Scientist: The target is the transcriptional regulator WhiB from Actinomycetota: MAALPDDSWEHKAACRGPQSQVFFPPPRFERKDEKLSREGRAKAICGQCSVIKDCLSYALDIREPHGIWGGANEAERRQVLLTRDIQAAS

The starting minibinder is: SRELRRRLREAAEEAERLARKYGYHMAAMPIGFYLSILEEPPSPEEMRELLRRARSSRRRILAVAARRARQ

Predicted starting complex, target first:
Amino acid sequence: MAALPDDSWEHKAACRGPQSQVFFPPPRFERKDEKLSREGRAKAICGQCSVIKDCLSYALDIREPHGIWGGANEAERRQVLLTRDIQAAS
Amino acid sequence: SRELRRRLREAAEEAERLARKYGYHMAAMPIGFYLSILEEPPSPEEMRELLRRARSSRRRILAVAARRARQ
């Protein structure tokens, strides 16, 4: 098998559209209500994305700390990784 | 500011090279991608934060590549 993974899903991602800015926190302070509104818009877009599972899998694999990936925010992804790490240690 | 911008460009190019080499193109979070999502030009403080994020992404991409090479 080639060392390079299949990346064909990337150009199908709905998040590459004109509202891509909603997927990442600004590099500045963000109020809680601003964060919830931004994340809600991003998750709605992810809900329409045909490659949502590939996007989430990628973010978990590289342990991406910022932004909405595959419909999951930073805390949600941290929880998934924690659960996986605990199970692996068992 | 010009030095920070140079560092950002270099970090973005490095992350993109690594992402192409190891196949994580879409979500390789180089500085170029972060800059494209900002509505206004970043301040020096914002550029420093973006640089931190780019360096963190580079480390994670390399860690994933190392794990997969051991499989």
């Amino acid at each position: 098998m080639a060392a390079l993974p299949d990346d064909s899903w990337e150009h199908k991602a709905a998040c590459r559209g004109p509202q891509s800015q909603v997927f990442f926190p600004p590099p500045r302070f963000e109020r809680k209500d601003e964060k919830l509104s931004r994340e809600g818009r991003a998750k709605a877009i992810c809900g329409q994305c045909s490659v949502i599972k590939d996007c989430l899998s990628y973010a978990l694999d590289i342990r991406e700390p910022h932004g909405i990936w595959g419909g999951a925010n930073e805390a949600e992804r941290r929880q998934v990784l924690l659960t996986r790490d605990i199970q692996a240690a068992s | 500011s010009r030095e920070l911008r140079r560092r950002l460009r270099e970090a973005a190019e490095e992350a993109e090279r690594l992402a192409r080499k190891y196949g994580y193109h879409m979500a390789a979070m180089p500085i170029g991608f972060y800059l494209s999502i900002l509505e206004e030009p970043p301040s020096p403080e914002e550029m420093r934060e973006l640089l931190r994020r780019a360096r963190s992404s580079r480390r994670r991409i390399l860690a994933v590549a190392a794990r997969r090479a051991r499989q």

Every structure and outcome here is a computer prediction, with nothing measured at the bench.

What does replacing the binder's Tyr24 with Gln do?

Colleague: Predicted binding is improved, and this mutant becomes the parent. The starting design has no reliable placement on the target. Gln24 sits in a loop and makes no lasting contact, so the contacts leave the gain unexplained.

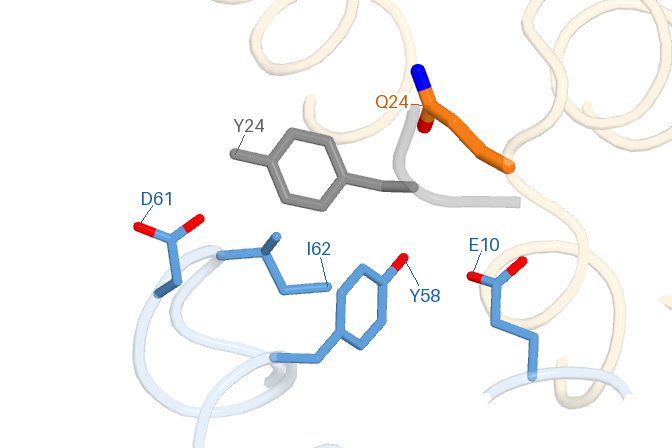
Tyr24 to Gln near target Glu10, Tyr58, Asp61 and Ile62, with the old side chain gray, the new one orange and target residues blue. Throughout, dashed lines are the polar contacts of just the one model drawn; only those that persist from model to model count as bonds in the text.

Scientist: What about Pro30 to Gln and Ile37 to Val in the second helix, with Leu50 to Ile in the third?

Colleague: Computed binding goes down, so the parent stays. Gln30 keeps proline's contact with target Phe24 but loses Trp69. The shorter Val37 lets go of target Pro27, which Ile50 still touches. Binder Gln24 gains a hydrogen bond to Tyr58, while binder Arg67 loses its salt bridge to Asp61. Poorer nonpolar packing may be responsible, but no replacement is isolated.

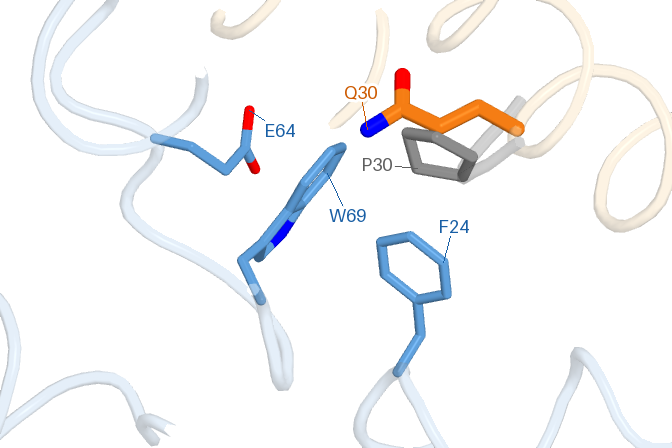
Pro30 to Gln, with target Phe24, Glu64 and Trp69.

Scientist: And Ser36 to Glu, in the second helix?

Colleague: The modelled interface improves, and Glu36 is carried forward. Serine has no stable contact, and glutamate only grazes target Gln21, which hardly explains the gain.

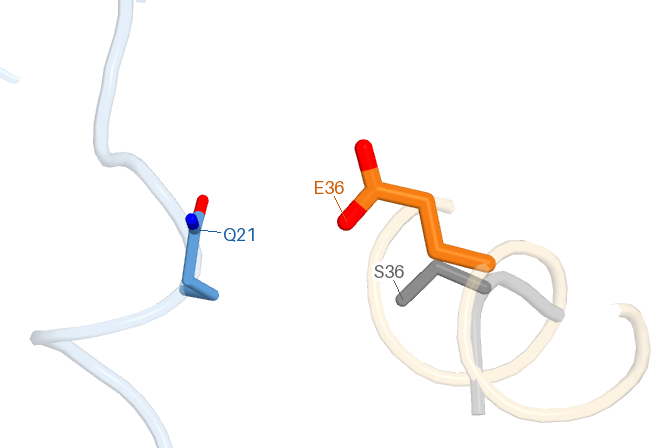
Ser36 to Glu, with target Gln21.

Scientist: How does Ala63 to Arg fare, in the third helix?

Colleague: It is predicted to be harmful and is set aside. Arginine brushes target Ile62, where alanine made no regular contact, and binder Arg60 gains packing against Glu64. But binder Met29 and Phe33 lose target Arg16 and Pro25, respectively, which may outweigh those additions.

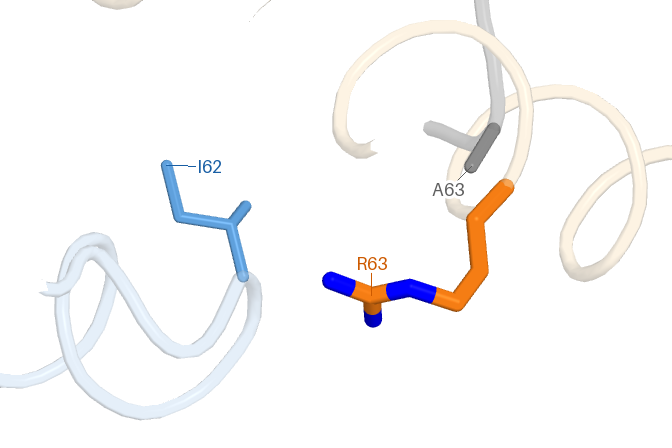
Ala63 to Arg, with target Ile62.

Scientist: Suppose we combine Glu36 to Val, Glu49 to Arg and Leu50 to Val.

Colleague: Predicted binding is sharply reduced, and the parent stands. No dependable pose remains. In the parent, Glu36 skims target Gln21, while Glu49 and Leu50 rest against target Pro27. Lost packing or the shift toward positive charge could each contribute.

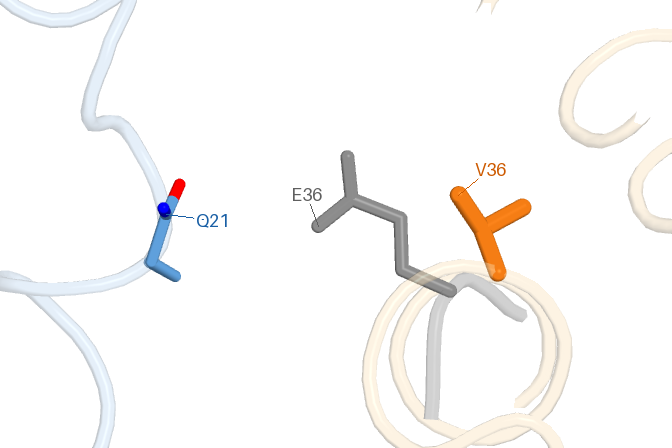
Glu36 to Val, with the mutant laid onto the parent's pose beside target Gln21.

Scientist: What happens with Ala27 to Ser, in the second helix?

Colleague: The predicted effect is strongly negative, so we keep the parent. Alanine's backbone hydrogen bond to target Tyr58 gives way to one from serine's side chain, and binder Phe33 loses target Pro25. The helix may sit differently in this background, though that is a small change for so large a drop.

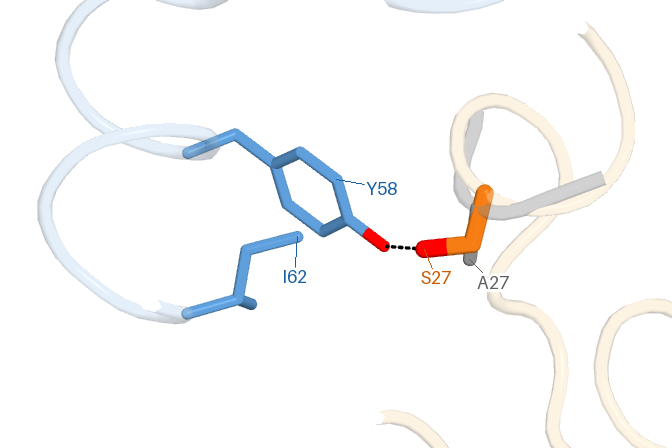
Ala27 to Ser, with target Tyr58 and Ile62.

Scientist: And Ile37 to Met?

Colleague: Predicted binding is essentially unchanged, as is the parent. Both side chains lie against target Pro27, so either seems to supply enough nonpolar surface for its ring.

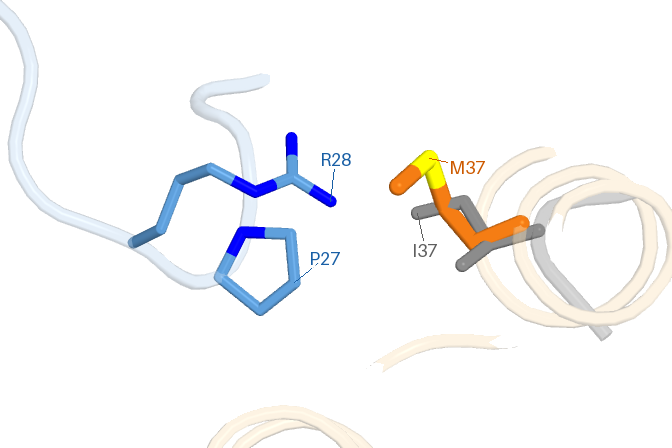
Ile37 to Met, with target Pro27 and Arg28.

Scientist: What comes of Gln24 to Phe, Glu36 to Asp and Glu46 to Arg?

Colleague: The modelled interface deteriorates badly, and none is kept. The binder has no trustworthy placement. In the parent, Gln24 lightly touches target Glu10 and Tyr58, and Glu36 grazes Gln21. Glu46, in the third helix, packs against target Pro27 and Arg28 and forms a salt bridge with the latter. Arginine there could repel Arg28, although the other replacements may also contribute.

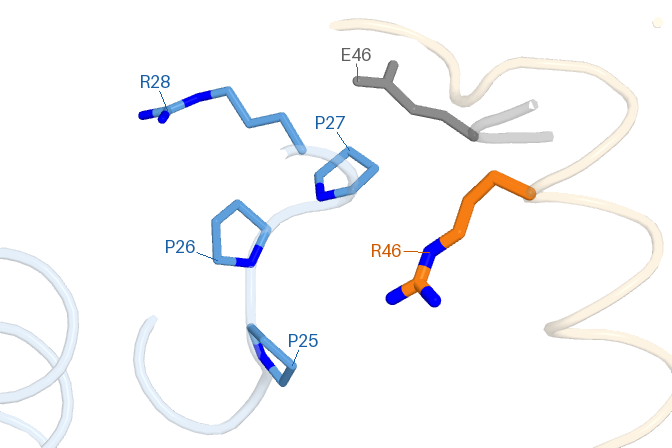
Glu46 to Arg, with target Pro25, Pro26, Pro27 and Arg28.

Scientist: How about Ala27 to Phe?

Colleague: Computed binding goes down steeply, and the parent remains. Alanine's backbone sits close enough to hydrogen-bond with target Tyr58, whereas the mutant finds no convincing pose. There is probably too little room for a ring.

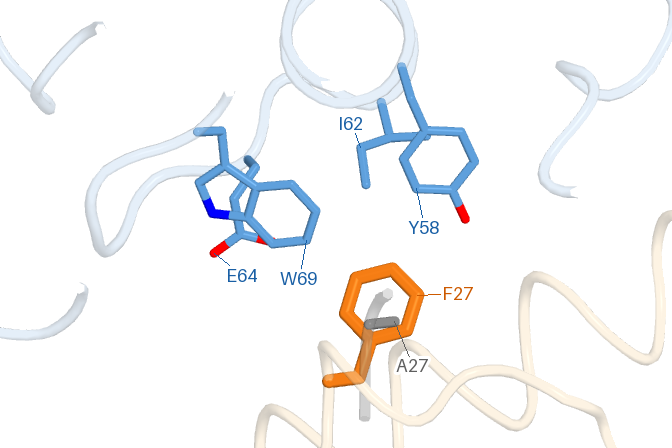
Ala27 to Phe, with target Tyr58, Ile62, Glu64 and Trp69.

Scientist: And Ala27 to Val, with Leu50 to Phe and Arg60 to Lys in the third helix?

Colleague: That set is predicted to be very harmful and is dropped. The pose becomes uncertain. The parent uses Ala27 to bond with target Tyr58, Leu50 to cover Pro27, and Arg60 to pair with Glu64 and lie against Pro65. Lysine preserves the charge, so added bulk or altered bonding geometry might matter, but we cannot separate them.

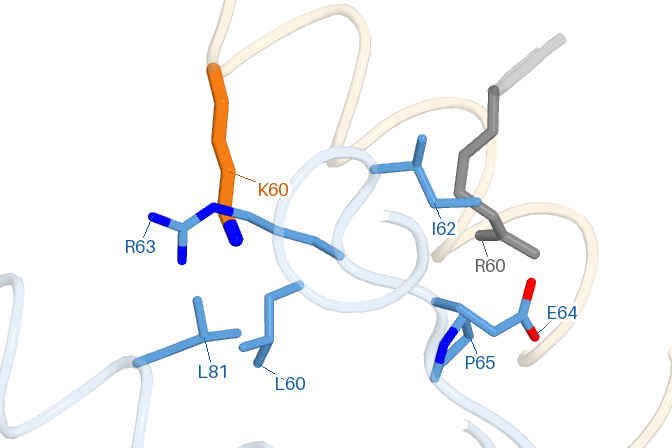
Arg60 to Lys, with the mutant laid onto the parent's pose near target Leu60, Ile62, Arg63, Glu64, Pro65 and Leu81.

Scientist: What about Phe33 to Leu, Glu46 to Asp and Glu49 to Ser?

Colleague: Predicted binding is greatly reduced, leaving the parent in place. Leu33, in the second helix, keeps target Gln21 and Phe24 but trades Pro25 for Ser20. Ser49 only skims target Pro27, and binder Pro30 loses Trp69. Asp46 retains its packing and the Arg28 salt bridge, so that pairing alone seems insufficient when the side chains shrink.

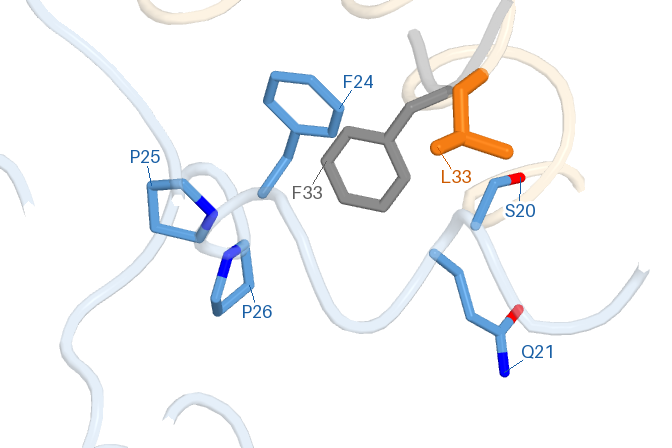
Phe33 to Leu, with target Ser20, Gln21, Phe24, Pro25 and Pro26.

Scientist: What does Arg60 to Gln do?

Colleague: The predicted effect is negative, so arginine stays. Neutral glutamine hydrogen-bonds to the backbone of target Ile62 but gives up the Glu64 salt bridge and Pro65 packing. Binder Ala27 also loses its bond to Tyr58. The new bond apparently cannot make up for these losses.

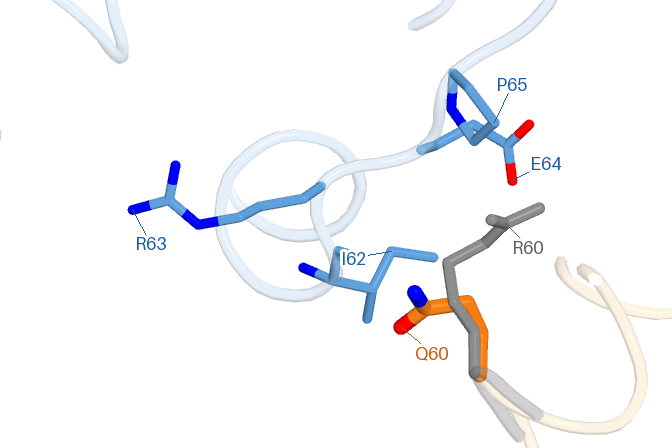
Arg60 to Gln, with target Ile62, Arg63, Glu64 and Pro65.

Scientist: And Ala27 to Ser, Ile37 to Met and Ala63 to Arg together?

Colleague: The modelled interface improves greatly, making this the parent. Ser27 now bonds to target Tyr58 through both backbone and side chain, Met37 maintains the Pro27 contact, and Arg63 hydrogen-bonds to the backbone of Ile62. Binder Arg60 also gains packing against Ile62, and binder Arg68 a salt bridge to Asp61. Singly, these replacements are predicted to be harmful or, for Met37, harmless. The credit belongs to the combination, which perhaps seats the helices so the new bonds can coexist.

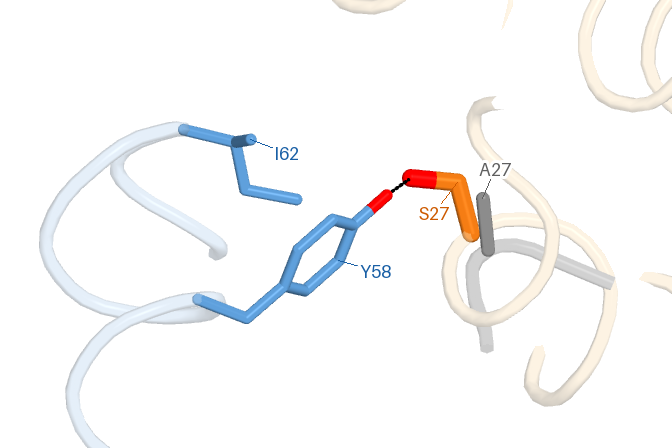
Ala27 to Ser, with target Tyr58 and Ile62.

Scientist: What about Pro41 to Asp, in the loop between those helices?

Colleague: Computed binding goes up, and Asp41 joins the parent. Neither residue holds a contact with the target, so any benefit is presumably indirect, perhaps through loop shape or charge.

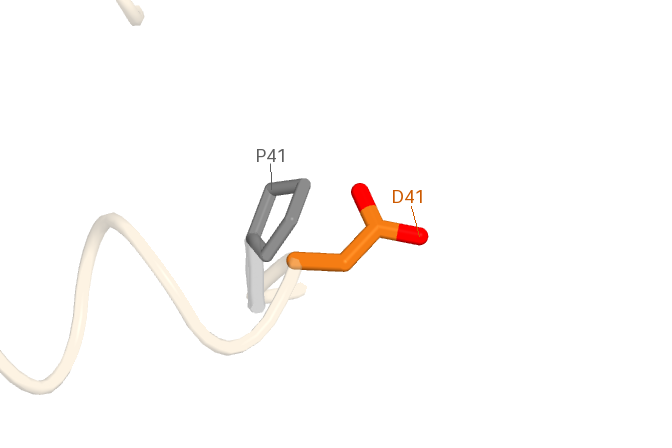
Pro41 to Asp, with no target residue close enough to be drawn.

Scientist: And Glu46 to Trp?

Colleague: Predicted binding is much reduced, and glutamate is retained. Tryptophan still lies against target Pro27 and Arg28 but cannot form the salt bridge. Binder Glu49 loses Pro27, Arg53 loses its bond to the Pro26 backbone, and Arg60 loses Ile62. Removing the charge and adding bulk may unseat the third helix.

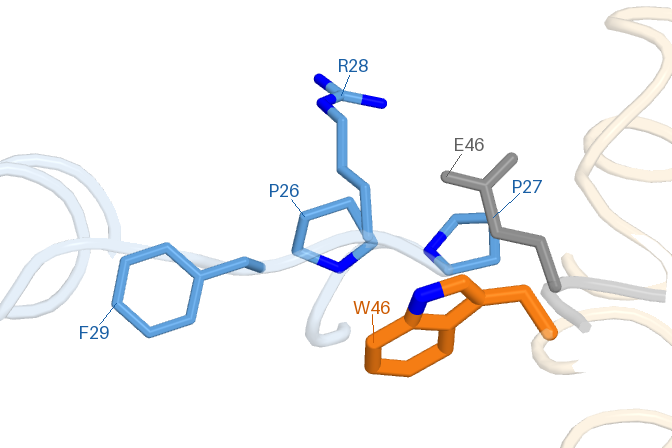
Glu46 to Trp, with target Pro26, Pro27, Arg28 and Phe29.

Scientist: How does Gln71 to Met fare, at the binder's tip?

Colleague: It is predicted to be harmless but no real help, so the parent stays. Neither side chain engages the target consistently.

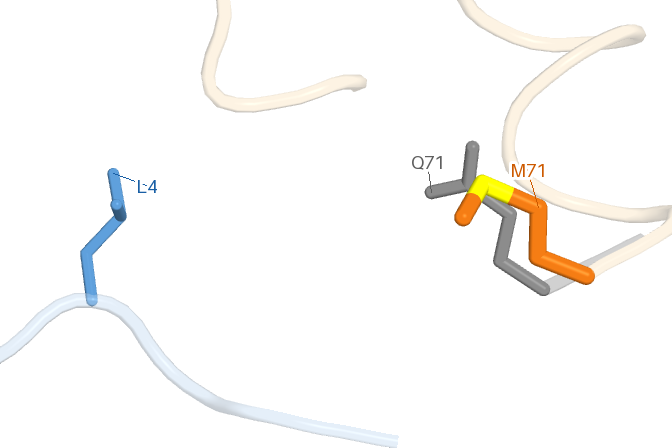
Gln71 to Met, with target Leu4.

Scientist: Which design comes out best overall?

Colleague: The one carrying Gln24, Ser27, Glu36, Met37, Asp41 and Arg63, with a confidently modelled interface and far better predicted binding than the start: SRELRRRLREAAEEAERLARKYGQHMSAMPIGFYLEMLEEDPSPEEMRELLRRARSSRRRILRVAARRARQ

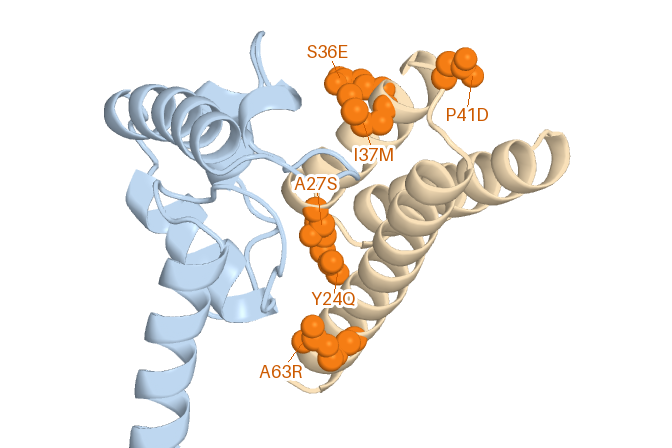
The final complex, with the target pale blue, the binder pale orange and side chains that differ from the start as orange spheres.

Scientist: So what does this target want from a binder?

Colleague: The predictions favor nonpolar packing flanked by matched charges. On the binder's second helix, Met26, Met29, Pro30 and Phe33 cover a patch including target Trp9, Phe24, Pro25, Tyr58 and Trp69, though Met26 and Met29 are never varied. Binder position 27 suits a small residue that bonds to Tyr58, with serine favored only alongside Met37 and Arg63. Binder Met37, Glu49 and Leu50 surround target Pro27.

Along the third helix, the predictions favor an acid at 46 facing target Arg28, and arginine at 60 facing Glu64. Binder Arg53 and Arg63 bond to the target's backbone, Val64 rests against Ile62, and Arg67 pairs with Asp61.

They disfavor bulk at binder position 27, removing the charge at 46 or 60, and combinations that trim the side chains around the target's prolines. Replacements are best judged in context, since ones that lower predicted binding alone can raise it in combination.